# Fitting a minibinder to the β-sheet of CyaY

An exposed β-sheet poses an awkward chemical problem: a binder must cover nonpolar side chains and bare backbone while accommodating the charged groups beside them. Here the sheet belonged to the iron-sulfur cluster assembly protein CyaY from Candidatus Kinetoplastibacterium. All structures and binding outcomes below were computed, not measured in an assay.

Target sequence: MKDIEFITLVDNTLEAVEDQINELLNDNIDVDVNINGRVLEILFNDKNHIVITPQIHLKELWLAALKKGGFHYYYDGFKWIDNRGGVDFCDKLSELCSSIVGRNIIIRL

Starting 76-residue binder: HNFDAYLDFLPIYILMVPPNPEIERLMEELRKKIEEYKKSKDPEERKRLEREIERIFDEIMAVIEREKEKLKAANQ

In silico complex, binder last:
Amino acid sequence: MKDIEFITLVDNTLEAVEDQINELLNDNIDVDVNINGRVLEILFNDKNHIVITPQIHLKELWLAALKKGGFHYYYDGFKWIDNRGGVDFCDKLSELCSSIVGRNIIIRL
Amino acid sequence: HNFDAYLDFLPIYILMVPPNPEIERLMEELRKKIEEYKKSKDPEERKRLEREIERIFDEIMAVIEREKEKLKAANQ
């Protein structure tokens, strides 16, 4: 995959995540989300950090959650696959958000 | 206690700020304490290491947050 194609894919992914996290405000969930320099930061209740950012030279998307871990994904043409064989990016992000908020939260691309 | 999760989180989160020798030093100290914890079988030693690991982790987060604030101020 060329760098420009990867960057476009990442930009679309981050925008979709940002939009869906912002929709949670309609459900009275205390969350702030922002993208700065292709780093997406989600902050639940001013204390639970989730960060999503690309590693362009590796063609990977990285996800980290405070004291919950860090995860690395590659794109298979359809979805973001965990490099270590875990659940995909959307499922992991959904799990992390759900665990933090205490409600079923589903993030899809 | 899943301290491997701390070591998986921090290398990603630290990318939000420029390289910082204090953060690098604290990260190395954290790695060493987690390794000591994994090797320890003494319950009291493990409790002491847990508290020290949490203290070092909180210190790293505090330094990162200060560096994030400096970046916001520089961009105003």

Binder helices 1 and 3 faced a site containing the target's nonpolar V39, V51, W62, A64 and L66, its glycines G69 and G70, and its polar or charged E41, H49, K67 and K68. Each mutant was made from, and compared with, the best design so far, called the baseline.

## 1. A5Y

Binder A5, in helix 1, rested against target K68. The A5Y substitution was predicted to compromise affinity severely. No reliable bound arrangement emerged; a bulky ring may have been hard to accommodate here.

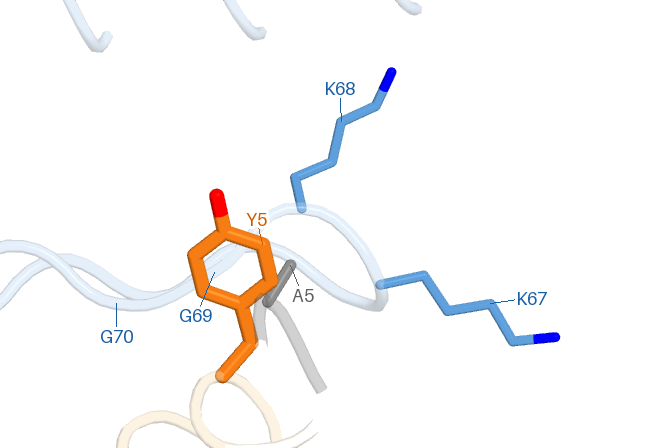
A5Y near target K67, K68 and G69, with the old side chain gray, the new one orange and target residues blue. Each close-up shows one of several predicted models, with close polar atoms joined by dashes; the text follows the consensus of the predictions, so the two can differ.

## 2. A5D, Y6F and F9L

In helix 1, A5 touched target K68, Y6 touched K67, and F9 covered A64, A65, L66 and G69. Per the model, the substitutions probably impaired recognition greatly. The binder could not be placed confidently, and the effects of adding a charge, removing a hydroxyl and losing a ring were inseparable.

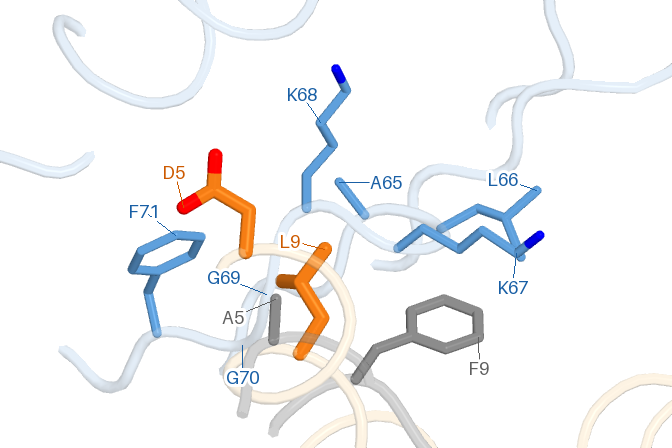
F9L and A5D, superimposed on the earlier pose, near target A65, L66, K68 and G69.

## 3. Y13F, L15D and E54A

Binder Y13 hydrogen-bonded to target H49 and touched V51, L15 met target W62, and E54 in helix 3 formed a salt bridge with target K67. Swapping in all three was expected to leave a far weaker binder. Its placement was uncertain, and losing any of these interactions could have contributed.

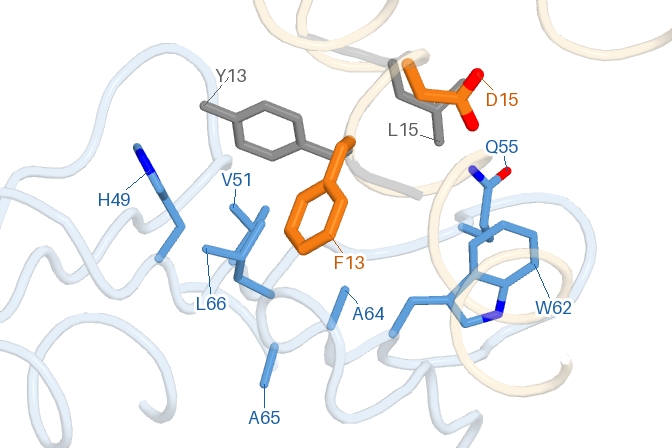
Y13F and L15D, superimposed on the earlier pose, near target H49, V51 and W62.

## 4. Y6Q, F9Y and E65G

Binder Y6 and F9 lay against the target's A64–G69 stretch, while E65 in helix 3 grazed target H49. Relative to the baseline, this mutant seemed to strongly disfavor the modelled complex. No dependable structure showed which substitution mattered, although glycine generally destabilizes helices.

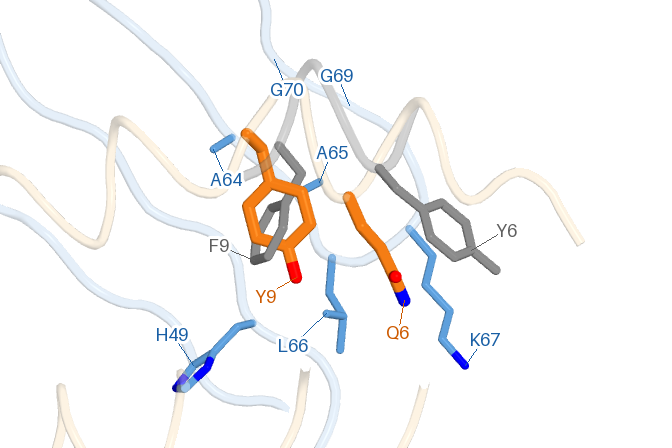
F9Y and Y6Q near target H49, A64, L66 and K67.

## 5. I12V

Binder I12, in helix 1, sat against target W62, A64 and G70. The mutant's predicted binding was likely worse than the baseline's. Valine touched target V51, W62 and A64 but not G70. Binder F9 lost target G69, L15 lost W62, and binder E65 approached the like-charged target E41. Removing one carbon apparently shifted the surrounding fit.

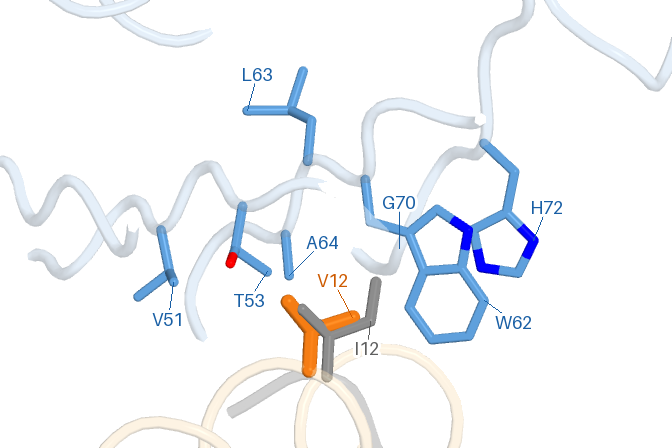
I12V near target V51, W62, A64 and G70.

## 6. E28A

Binder E28, in helix 2, had no persistent contact with the target. E28A boosted predicted affinity and entered the baseline. Alanine made no lasting contact either, so contacts did not explain the gain; its preference for helices may have helped the fold.

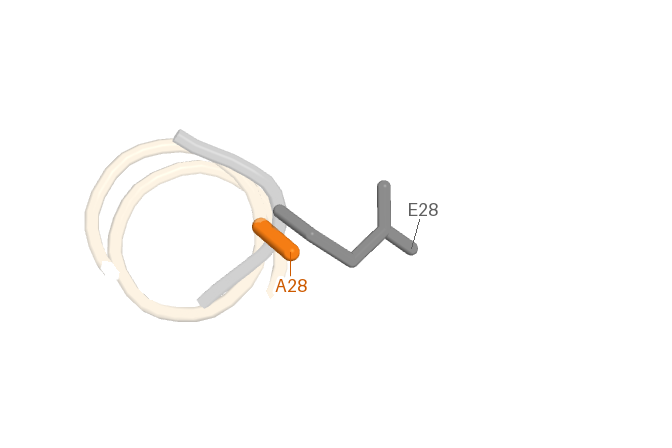
E28A, with no target residue near enough to draw.

## 7. L15I

Binder L15, in helix 1, leaned on target W62. Per the model, L15I probably impaired recognition severely, and no convincing complex formed. Both isomers are hydrophobic, so branching closer to the backbone may have disturbed the helix or its fit.

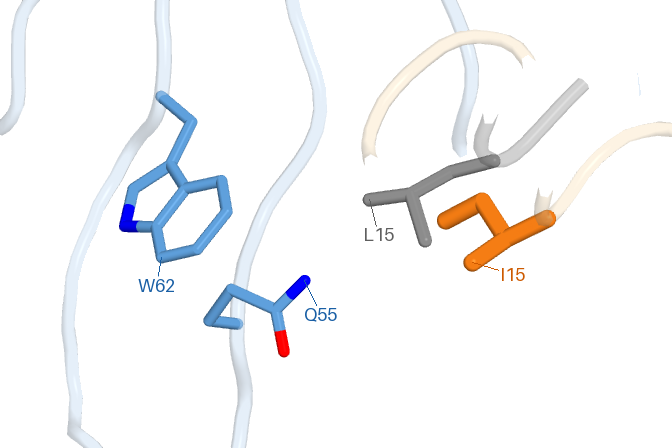
L15I near target Q55 and W62.

## 8. Y13F, L15I and F57Y

Binder Y13 now hydrogen-bonded to target E41 and H49, L15 touched W62, and F57 in helix 3 covered target L66 and K67. Swapping in this trio left a much weaker predicted binder, with no trustworthy placement. L15I alone had done likewise, so the two hydroxyl changes could not be judged.

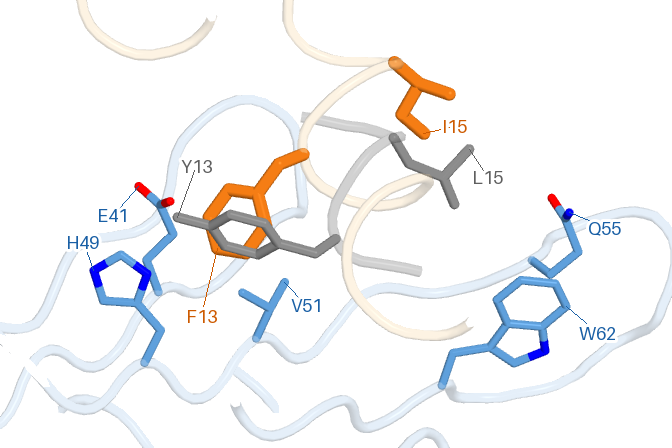
Y13F and L15I near target E41, H49, V51 and W62.

## 9. F57L

The ring of binder F57 lay across the target loop at L66 and K67. Relative to the baseline, F57L seemed to disfavor complex formation sharply in the prediction. The bound geometry was unresolved, but leucine plausibly offered too little flat surface to cover the loop.

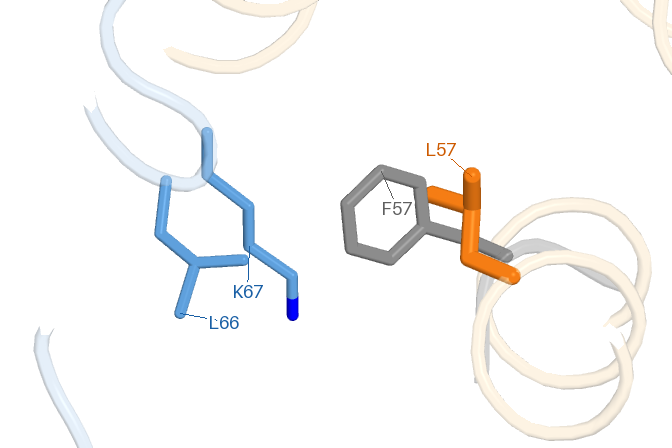
F57L, superimposed on the earlier pose, near target L66 and K67.

## 10. M16Q

Binder M16, in helix 1, contacted target V39 and E41. Computed binding for M16Q was likely better than the baseline's, and it was carried forward. Glutamine retained only the V39 contact. A polar amide perhaps suited this edge of the site, near an acidic residue, better than methionine did.

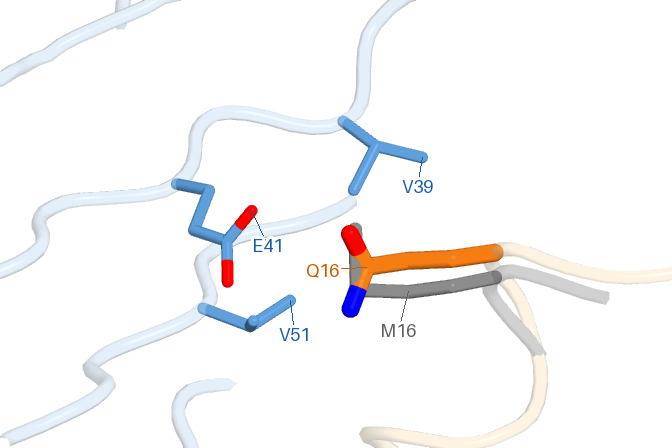
M16Q near target V39, E41 and V51.

## 11. A5E, P11E and D42S

Binder A5 touched target K68; P11 in helix 1 and D42 in a loop made no sustained target contact. Together the substitutions boosted predicted affinity, giving a new baseline. E5 touched target K68 and G69 and formed a backbone-to-backbone hydrogen bond with G69, while E11 and S42 stayed off the interface. The new bond or a more regular helix without proline could have helped, but no substitution was isolated.

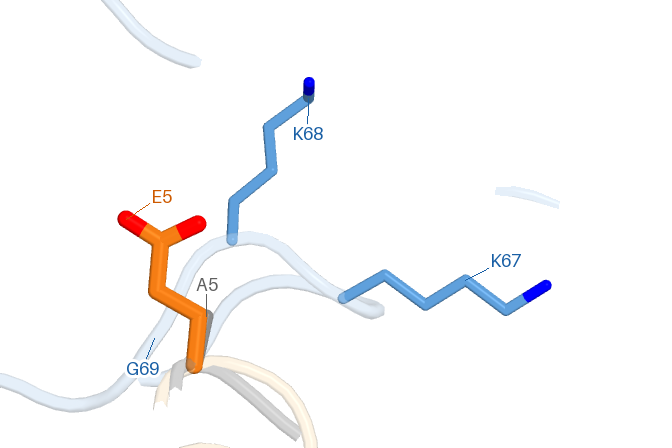
A5E near target K67, K68 and G69.

## 12. E5N

Binder E5 lay against target K68 and G69, bonded to the latter's backbone. Per the model, E5N probably left recognition intact, and the baseline kept glutamate. Asparagine preserved the same contacts, suggesting that negative charge was unnecessary here.

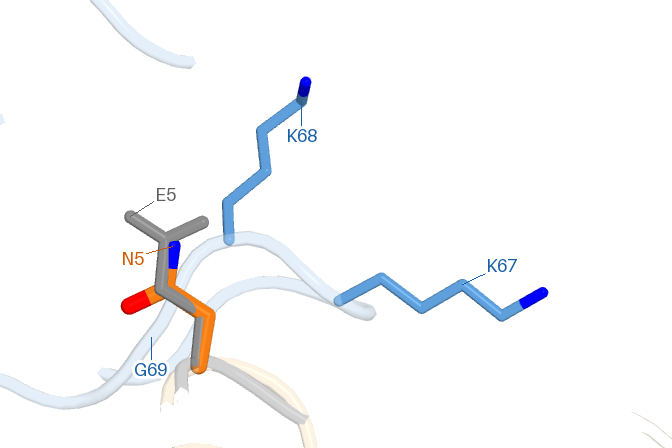
E5N near target K67, K68 and G69.

## 13. F9L

Binder F9 now nestled among target H49, A64, A65 and L66. Swapping in leucine was predicted to leave a far weaker binder. No secure placement was found, consistent with a need for a broad ring over the target's small alanines.

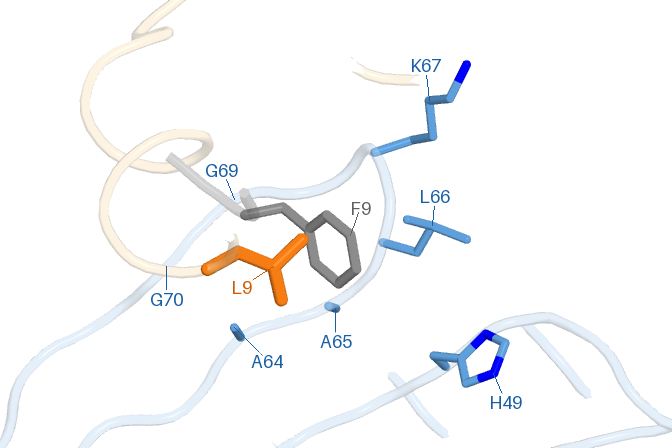
F9L near target H49, A64, A65 and L66.

## 14. E5A, F9L and E54R

Binder E5 bonded to target G69, F9 covered the target's alanine patch, and E54 paired with target K67. Relative to the baseline, the substitutions seemed to disfavor the modelled complex heavily, leaving its arrangement uncertain. Arginine might have repelled target K67, but F9L alone had already caused a large loss.

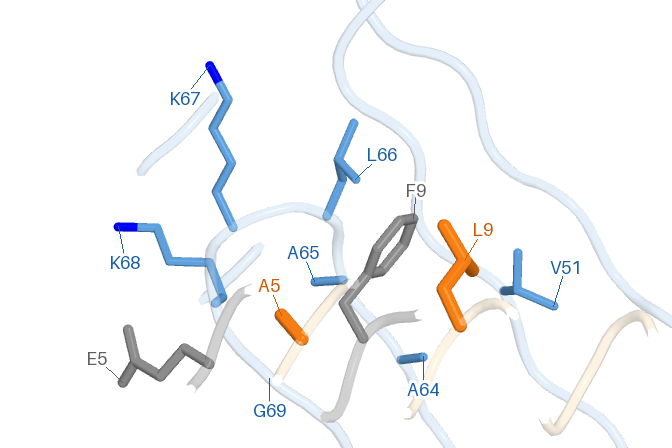
F9L and E5A near target A64, L66, K68 and G69.

## 15. L15D

Binder L15 supplied a nonpolar contact to target W62. Predicted binding for L15D was likely worse than the baseline's. Aspartate only brushed W62, presumably being too short and polar to cover it. The contacts did not explain why this cost less than isoleucine had, but hydrophobicity alone could not account for both.

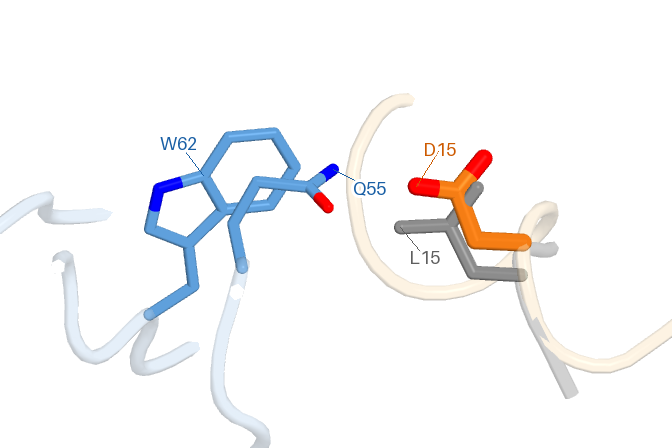
L15D near target Q55 and W62.

## 16. I12Y

Binder I12 occupied the space between target W62, A64 and G70. I12Y greatly compromised predicted affinity. Tyrosine kept those partners, added target L63 and hydrogen-bonded to target H72, yet binder L15 lost W62. Valine had broken that same contact, suggesting that both smaller and larger side chains disturbed neighboring packing.

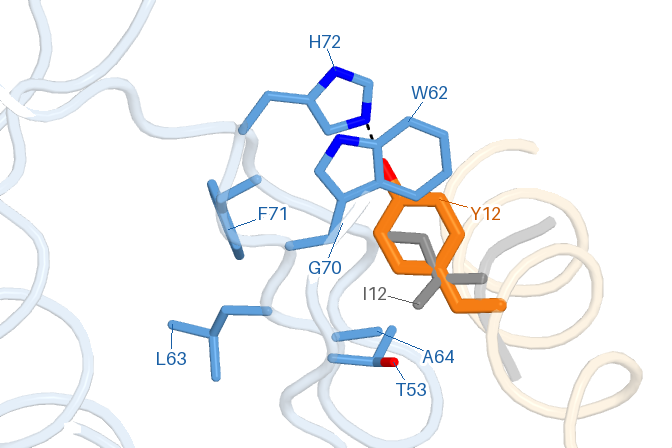
I12Y near target W62, L63, A64, G70 and H72.

## 17. D8E, E44K and I64V

Binder D8, in helix 1, touched target G69; E44 and I64 in helix 3 had no stable target partners. Per the model, these substitutions probably left recognition unchanged, and they were not retained. E8 kept its contact and hydrogen-bonded to the backbone of target G70, while K44 and V64 remained uninvolved. Binder Y13 lost its hydrogen bonds to target E41 and H49, perhaps offsetting the new bond.

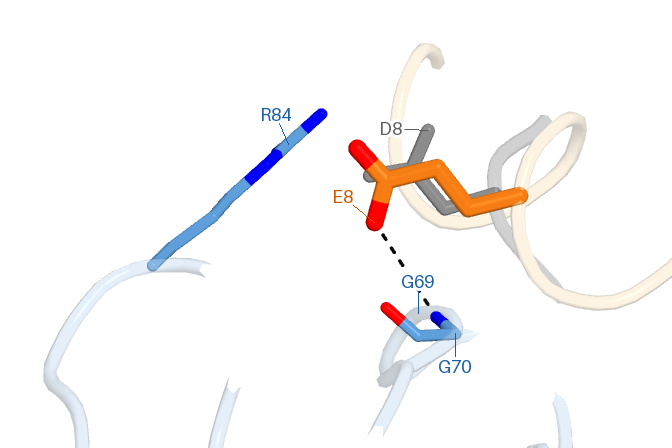
D8E near target G69, G70 and R84.

## The resulting design and the site's preferences

The best design was mutant 11, carrying A5E, P11E, M16Q, E28A and D42S. It was predicted to bind far better than the start, with a confidently modelled interface.

Final sequence: HNFDEYLDFLEIYILQVPPNPEIERLMAELRKKIEEYKKSKSPEERKRLEREIERIFDEIMAVIEREKEKLKAANQ

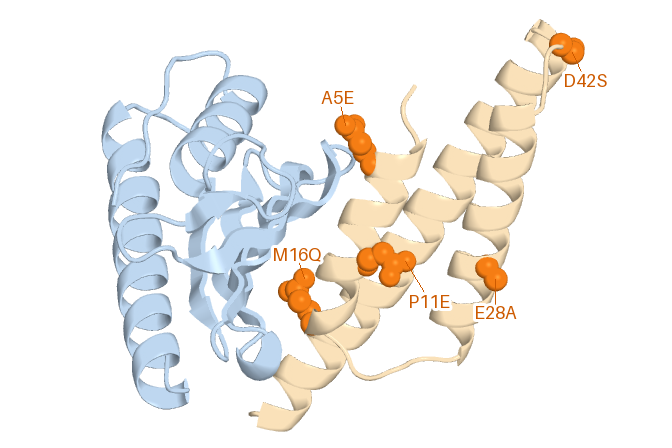
The final complex, with the target pale blue, the binder pale orange and side chains that differ from the start as orange spheres.

The predictions favored a closely fitted nonpolar core: binder F9 over target A64–L66, I12 between target W62 and G70, L15 against target W62, and F57 across target L66 and K67. Every single substitution tried at these positions lowered predicted binding.

Around that core, the predictions favored polar residues: glutamine at binder position 16, and glutamate or asparagine at 5, with its backbone bonded to target G69. Binder Y13 hydrogen-bonded to target E41 and H49, and binder E54 and K68 paired with target K67 and E41 respectively, though none of these was tested alone.

The models argued against tyrosine at binder position 5, leucine at 9 or 57, valine or tyrosine at 12, and isoleucine or aspartate at 15. At this site, preserving the core's shape appeared to matter more than adding contacts.